The target is the AbiEi antitoxin C-terminal domain-containing protein from Corynebacterium camporealensis.

Target sequence: MKIVEATEMVLSLASQQWGMVTTAQAKSAGVTSLMLGRLQDKAILHRVRSGVYISTAVGWSAATEIRAQWLALEPKTMAVDRLTEIPSAVVSHESAAELHGIGDLETPRIRFTVPNRRQTRQPDVAFRTAQLTADDWMLIDSLPVTTPVRTLIDLARAGHEPDHLSDVVRDILHLRLATRAELSDVITDF

Starting minibinder: VRERRRLSDELYEEFLKKLRRRDKRLAKLRGDPGGSGGPEELPELVREMLEEIIEFLFELEEEQ

Computed backbone of the complex, before any changes:
Amino acid sequence: MKIVEATEMVLSLASQQWGMVTTAQAKSAGVTSLMLGRLQDKAILHRVRSGVYISTAVGWSAATEIRAQWLALEPKTMAVDRLTEIPSAVVSHESAAELHGIGDLETPRIRFTVPNRRQTRQPDVAFRTAQLTADDWMLIDSLPVTTPVRTLIDLARAGHEPDHLSDVVRDILHLRLATRAELSDVITDF
Amino acid sequence: VRERRRLSDELYEEFLKKLRRRDKRLAKLRGDPGGSGGPEELPELVREMLEEIIEFLFELEEEQ
Repeated sequence: MKIVEATEMVLSLASQQWGMVTTAQAKSAGVTSLMLGRLQDKAILHRVRSGVYISTAVGWSAATEIRAQWLALEPKTMAVDRLTEIPSAVVSHESAAELHGIGDLETPRIRFTVPNRRQTRQPDVAFRTAQLTADDWMLIDSLPVTTPVRTLIDLARAGHEPDHLSDVVRDILHLRLATRAELSDVITDF
Repeated sequence: VRERRRLSDELYEEFLKKLRRRDKRLAKLRGDPGGSGGPEELPELVREMLEEIIEFLFELEEEQ
């Protein structure tokens, strides 16, 4: 495969996933790690995380790091094929709060909720094991994220300070992400 | 209108200060071991705090 063909293939794959492609996905399309290195040397791609590249045409944000790590959790599977009734990983806690724009919390780690216990040696990634129902998560720009109300409960269980939780509730109400009844029902039923 | 918003911000900050002072006991109990893989639970004291926050914020919003 010529470098021009590799470029077109990688950017075509990346266009389906926020401008990102994993090493495994590129290899499945015939683009070797050597070719990915050359695309990086030519400033066509940047490495976001181990095994994940982004097109240099795409802007960098907090969502970029979260999306890249989400792809890295199942690096052989394209994002569209991971959008099932029960996703294998859902962005949660502080990472979900950031994507919803609620609470203005510090996000030292990228947080996921997963159906089966999972461990990582990456110091900036954390997992929480829980069985989420369809009502507990939603898509934000094609990424599975816990709902605002579920995010509030997750943060409370994680031991966030009262003023952090209050800011989250206030932002949920100001952004109209849930009604008073929805908030009260979830808290009472827990 | 601008005067109402400023008063609401001041009431909110005063509420947060009181909430932090009153909940010192709750802060000590938050030494949660981090139940990775544990059941989803909302300790009684945390639930009571969330209810108080929600009630305050709804009351504050209705006074606008």

All structures and binding effects here are computed rather than measured, so they may be mistaken.

## Design 1: position 47

We mutate R to M at position 47, in the binder's second helix, where the arginine lies against target I187. Predicted binding is reduced, and the starting design remains our reference. The methionine meets target F190 instead, while binder R30 leaves target G159. Either lost contact might contribute.

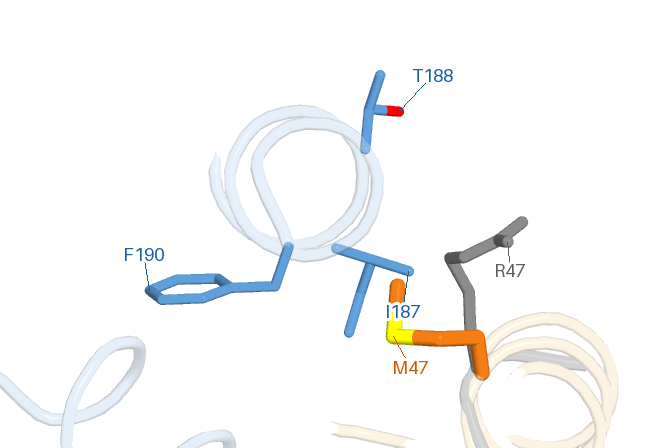
R to M at position 47, with the old side chain gray, the new one orange, and target I187, T188 and F190 blue. Throughout, dashed lines are the polar contacts of just the one model drawn; only those that persist from model to model count as bonds in the text.

## Design 2: positions 47 and 51

R to M at position 47 now comes with E to S at position 51. Both original residues touch target I187. The pair ranks worse than the reference. M47 again finds target F190 and S51 stays on I187, but the binder shifts and its Y12 loses hydrogen bonds to target S166 and D167, a plausible cost.

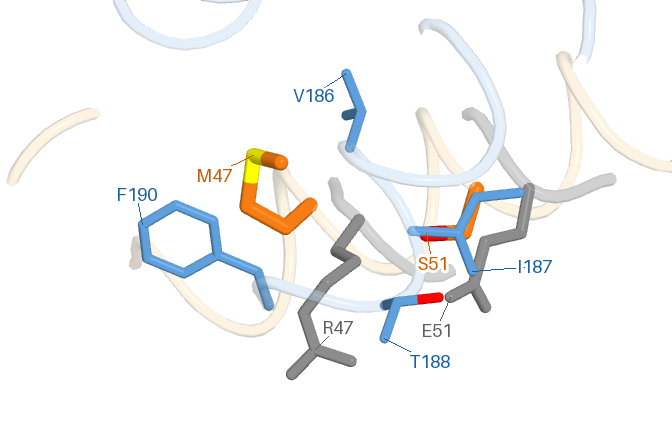
R to M at position 47 and E to S at position 51, beside target V186, I187, T188 and F190.

## Design 3: position 16

In the first helix, L to M at position 16 replaces a leucine resting on target D163. Predicted binding is improved, and this becomes the reference. M16 spreads across target P162, D163 and S166, suggesting that a longer, flexible chain follows this surface better. Binder Y12 loses its hydrogen bonds to target D167, but new contacts from binder G38 and E40 to target R128 may help.

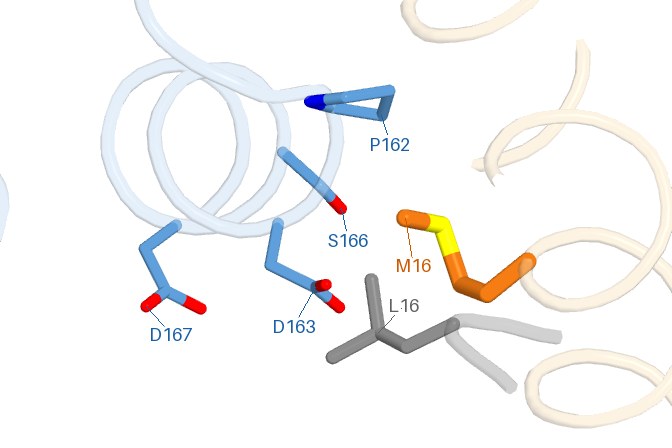
L to M at position 16, with target P162, D163, S166 and D167.

## Design 4: positions 19 and 51

Next come L to A at position 19, which sits on target P162, and E to A at position 51, which grazes target I187 and T188. The design ranks far worse. A19 still touches P162 and A51 contacts I187, but binder L42 loses its contact with target I153 and its backbone hydrogen bond to target F190. Less hydrophobic bulk at 19 could matter, though the mutations cannot be separated.

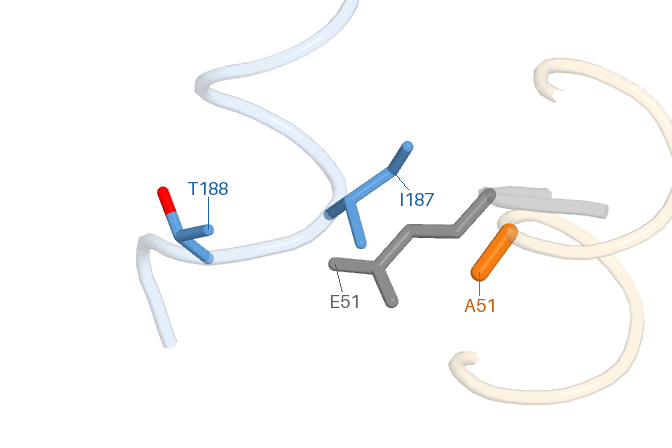
E to A at position 51, near target I187 and T188.

## Design 5: positions 51 and 58

Here E to S at position 51 joins F to I at position 58. The glutamate skims target I187 and T188, and the phenylalanine leans on target R180. The combination is predicted to be advantageous, and both mutations enter the reference. S51 settles against I187, while I58 keeps R180 and adds target L173. A branched aliphatic chain may fit beside that leucine better than a ring, but either mutation could be responsible.

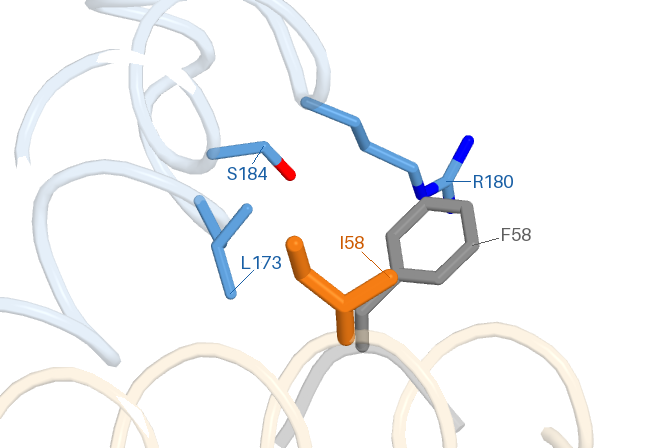
F to I at position 58, with target L173, R180 and S184.

## Design 6: positions 43 and 57

We mutate P to R at position 43, which has no persistent target contact, and L to M at position 57, which covers target S166, V169 and R170. Predicted binding is reduced. R43 reaches target F190, but M57 lets go of R170. Binder Y12 also loses R170 and its hydrogen bond to S166, so disruption of this patch may outweigh the new contact.

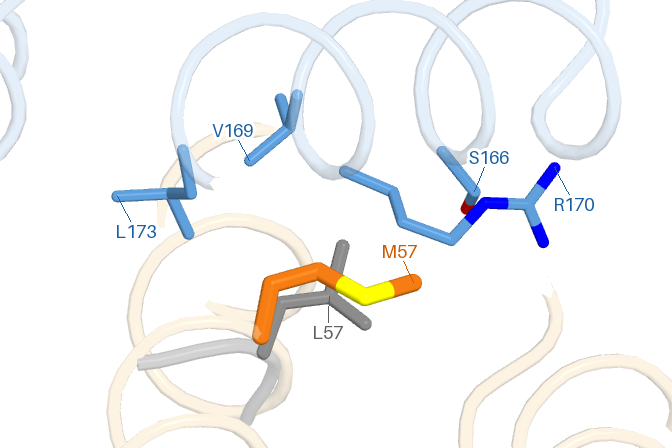
L to M at position 57, facing target S166, V169, R170 and L173.

## Design 7: positions 23 and 57

D to E at position 23, on target P162, is paired with L to A at position 57, on target S166, V169 and R170. This is predicted to be severely damaging. E23 keeps P162, whereas A57 only brushes target V169, R170 and L173. Lost packing at 57 is the likelier cause, although binder R30 also leaves target G159.

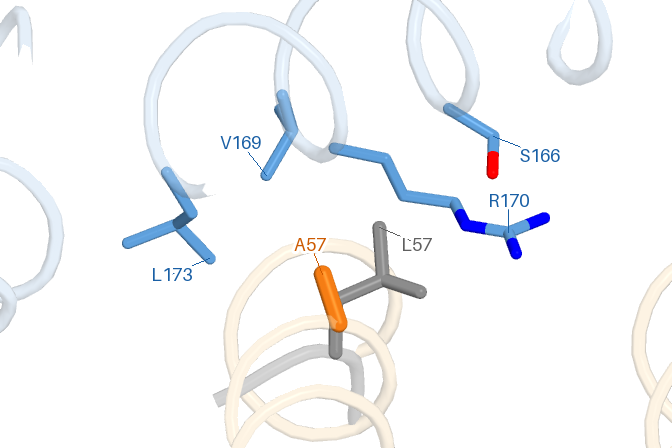
L to A at position 57, with target S166, V169, R170 and L173.

## Design 8: position 57

Now L to M at position 57 is made alone, again replacing the leucine on target S166, V169 and R170. It ranks worse. M57 keeps V169 and R170 but loses S166, and binder Y12 gives up the same contacts as in design 6. Leucine's branched shape, beyond its hydrophobicity, seems to support this patch.

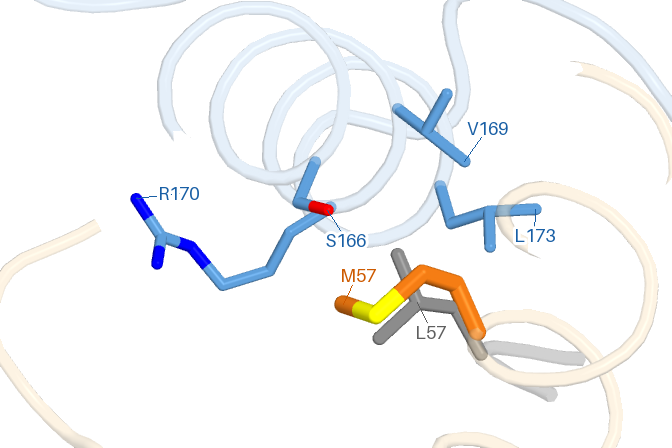
L to M at position 57 alone, beside target S166, V169, R170 and L173.

## Design 9: positions 46 and 50

The mutations are V to L at position 46, which touches target A156, and L to A at position 50, which touches target L152. Predicted binding is greatly reduced. The binder cannot be placed reliably, so there are no new contacts to interpret. Crowding at 46 and a cavity at 50 are both possibilities.

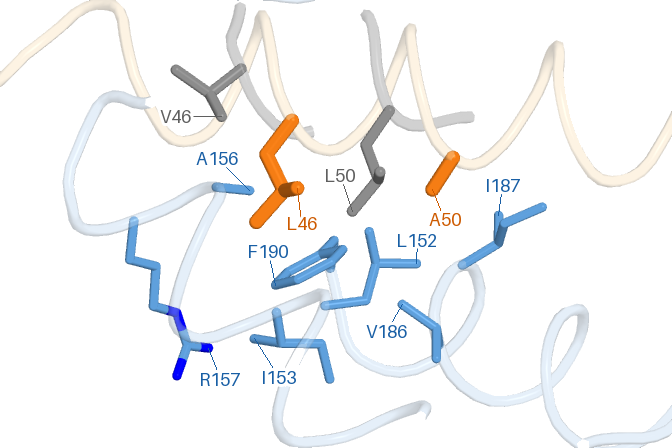
V to L at position 46 and L to A at position 50, with target residues including L152, A156 and F190.

## Design 10: position 58

I to R at position 58 replaces the isoleucine lying against target L173 and R180. The design ranks far worse. R58 retains R180 but loses L173, and the binder moves, taking its S51 off target I187. Putting a positive charge beside a target arginine while surrendering hydrophobic contact probably explains the drop.

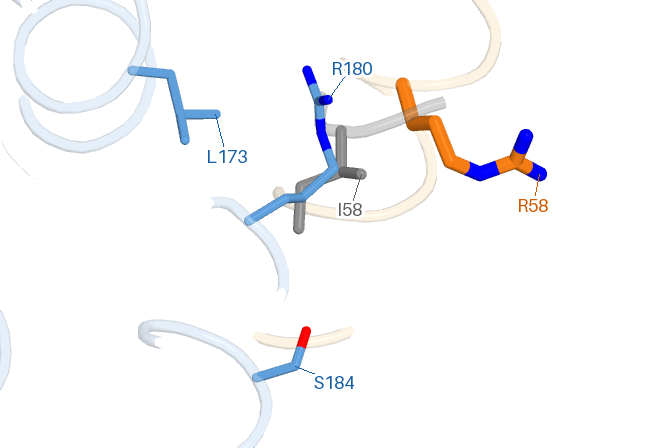
I to R at position 58, near target L173, R180 and S184.

## Design 11: position 4

We mutate R to K at position 4, a first-helix site without lasting target contact. Predicted binding is essentially unchanged, and the reference stands. The lysine makes no stable contact either and preserves the charge, which likely explains the result, even though binder Y12 slips off target R170.

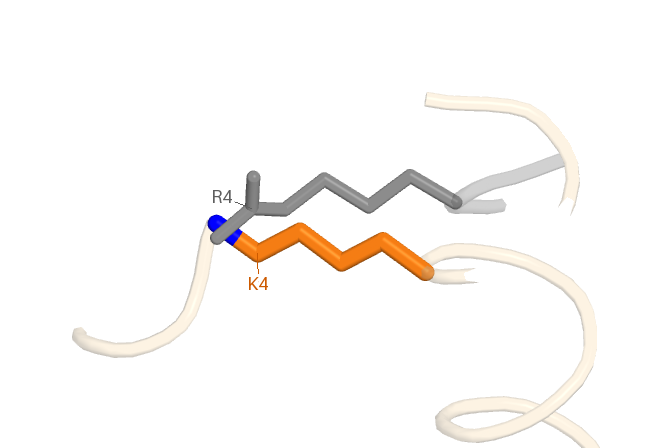
R to K at position 4, with no target residue near enough to show.

## Design 12: positions 19 and 62

L to M at position 19 accompanies E to D at position 62. The leucine rests on target P162, and the glutamate forms a salt bridge with target R180. Predicted binding is improved, and both mutations pass into the reference. M19 and D62 keep those same interactions, while binder I53 loses target V169. The contacts do not explain the gain.

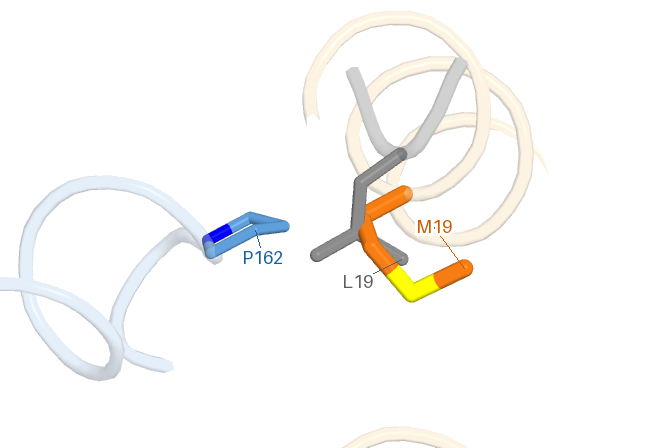
L to M at position 19, against target P162.

## Design 13: positions 55 and 61

Next are E to T at position 55, which has no consistent target partner, and E to N at position 61, which lightly touches target L173 and R180. The pair is predicted to be tolerated, with no gain, and is not kept. T55 just grazes target I187 and N61 skims R180, so both sites appear peripheral.

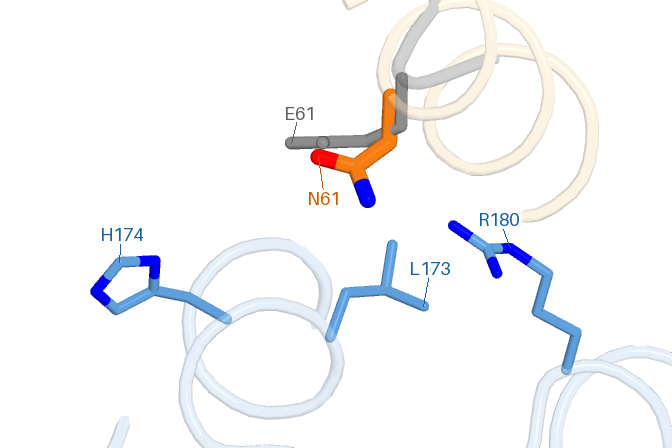
E to N at position 61, with target L173, H174 and R180.

## Design 14: position 47

R to M at position 47 returns in the current reference, where the arginine contacts target I187 and F190. It ranks about the same, and arginine stays. M47 holds F190 and trades I187 for target I153. That contact, absent in design 1, may compensate here: the effect of a mutation can depend on the surrounding sequence.

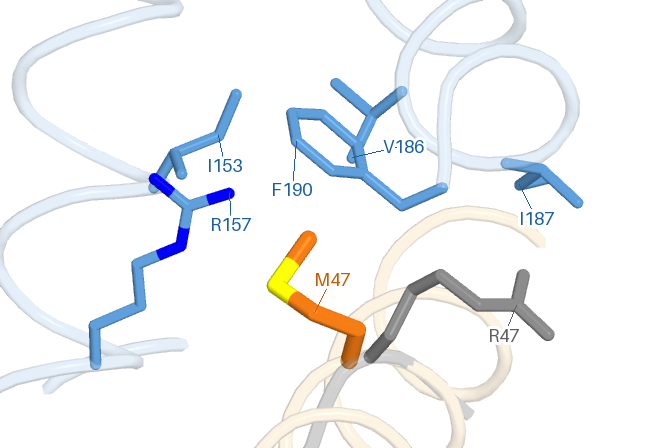
R to M at position 47, with target residues including I153, I187 and F190.

## Design 15: positions 47 and 55

We combine R to I at position 47, on target I187 and F190, with E to Y at position 55, which lacks a stable contact. Predicted binding is about unchanged, so neither is retained. I47 touches target I153 and I187, and Y55 lies against target S184, hydrogen-bonding to its backbone. Binder V46 and L50 lose target F190, perhaps cancelling those gains.

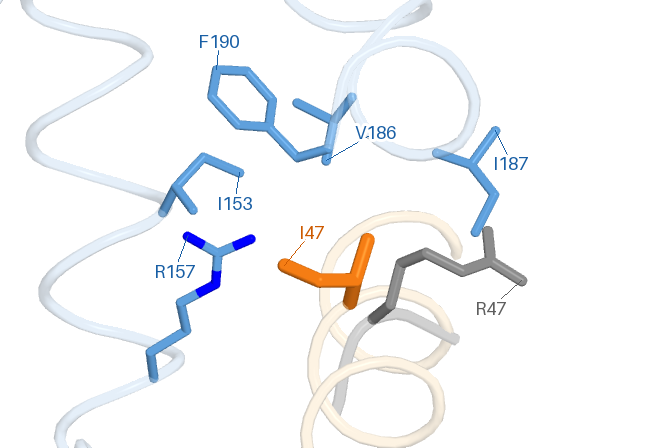
R to I at position 47, near target I153, R157, V186, I187 and F190.

## The resulting binder

Design 12 is best overall and ranks far better than the start, with a confidently predicted interface. It carries L to M at positions 16 and 19, E to S at position 51, F to I at position 58 and E to D at position 62.

Final sequence: VRERRRLSDELYEEFMKKMRRRDKRLAKLRGDPGGSGGPEELPELVREMLSEIIEFLIELEDEQ

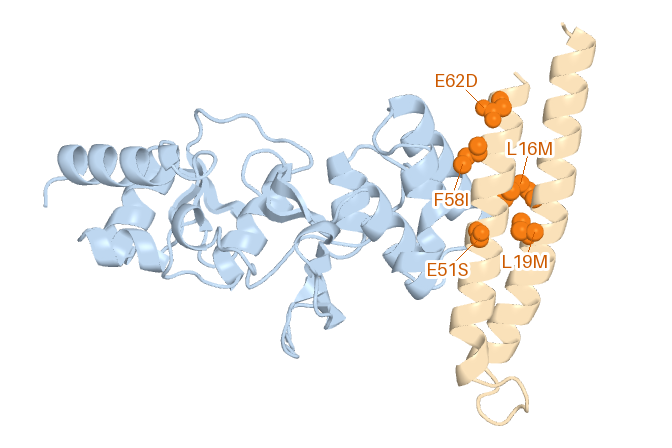
The final complex, with the target pale blue, the binder pale orange and the mutated side chains as orange spheres.

## What this target wants

The predictions favor a largely hydrophobic face spanning two binder helices. On the first, methionine at 16 covers target P162, D163 and S166, with M19 also on P162. On the second, V46 and L50 meet target A156, L152 and F190, while I54 covers target V169, L183 and V186. Leucine is preferred at 57, against target S166, V169 and R170, and isoleucine suits 58, beside target L173.

Polar contacts complete the modelled interface: binder Y12 hydrogen-bonds to target S166, and binder R20 and D62 form salt bridges with target D163 and R180, respectively. Among the retained mutations, only M16 shows its benefit alone; the others arrive in pairs.

Binder positions 4, 55 and 61 accept the substitutions tried, as does 47 in the later reference. The predictions disfavor methionine at 57 and arginine at 58. They also argue against trimming the binder's hydrophobic side chains at 19, 50 or 57 to alanine, although each of those large losses involves a second mutation.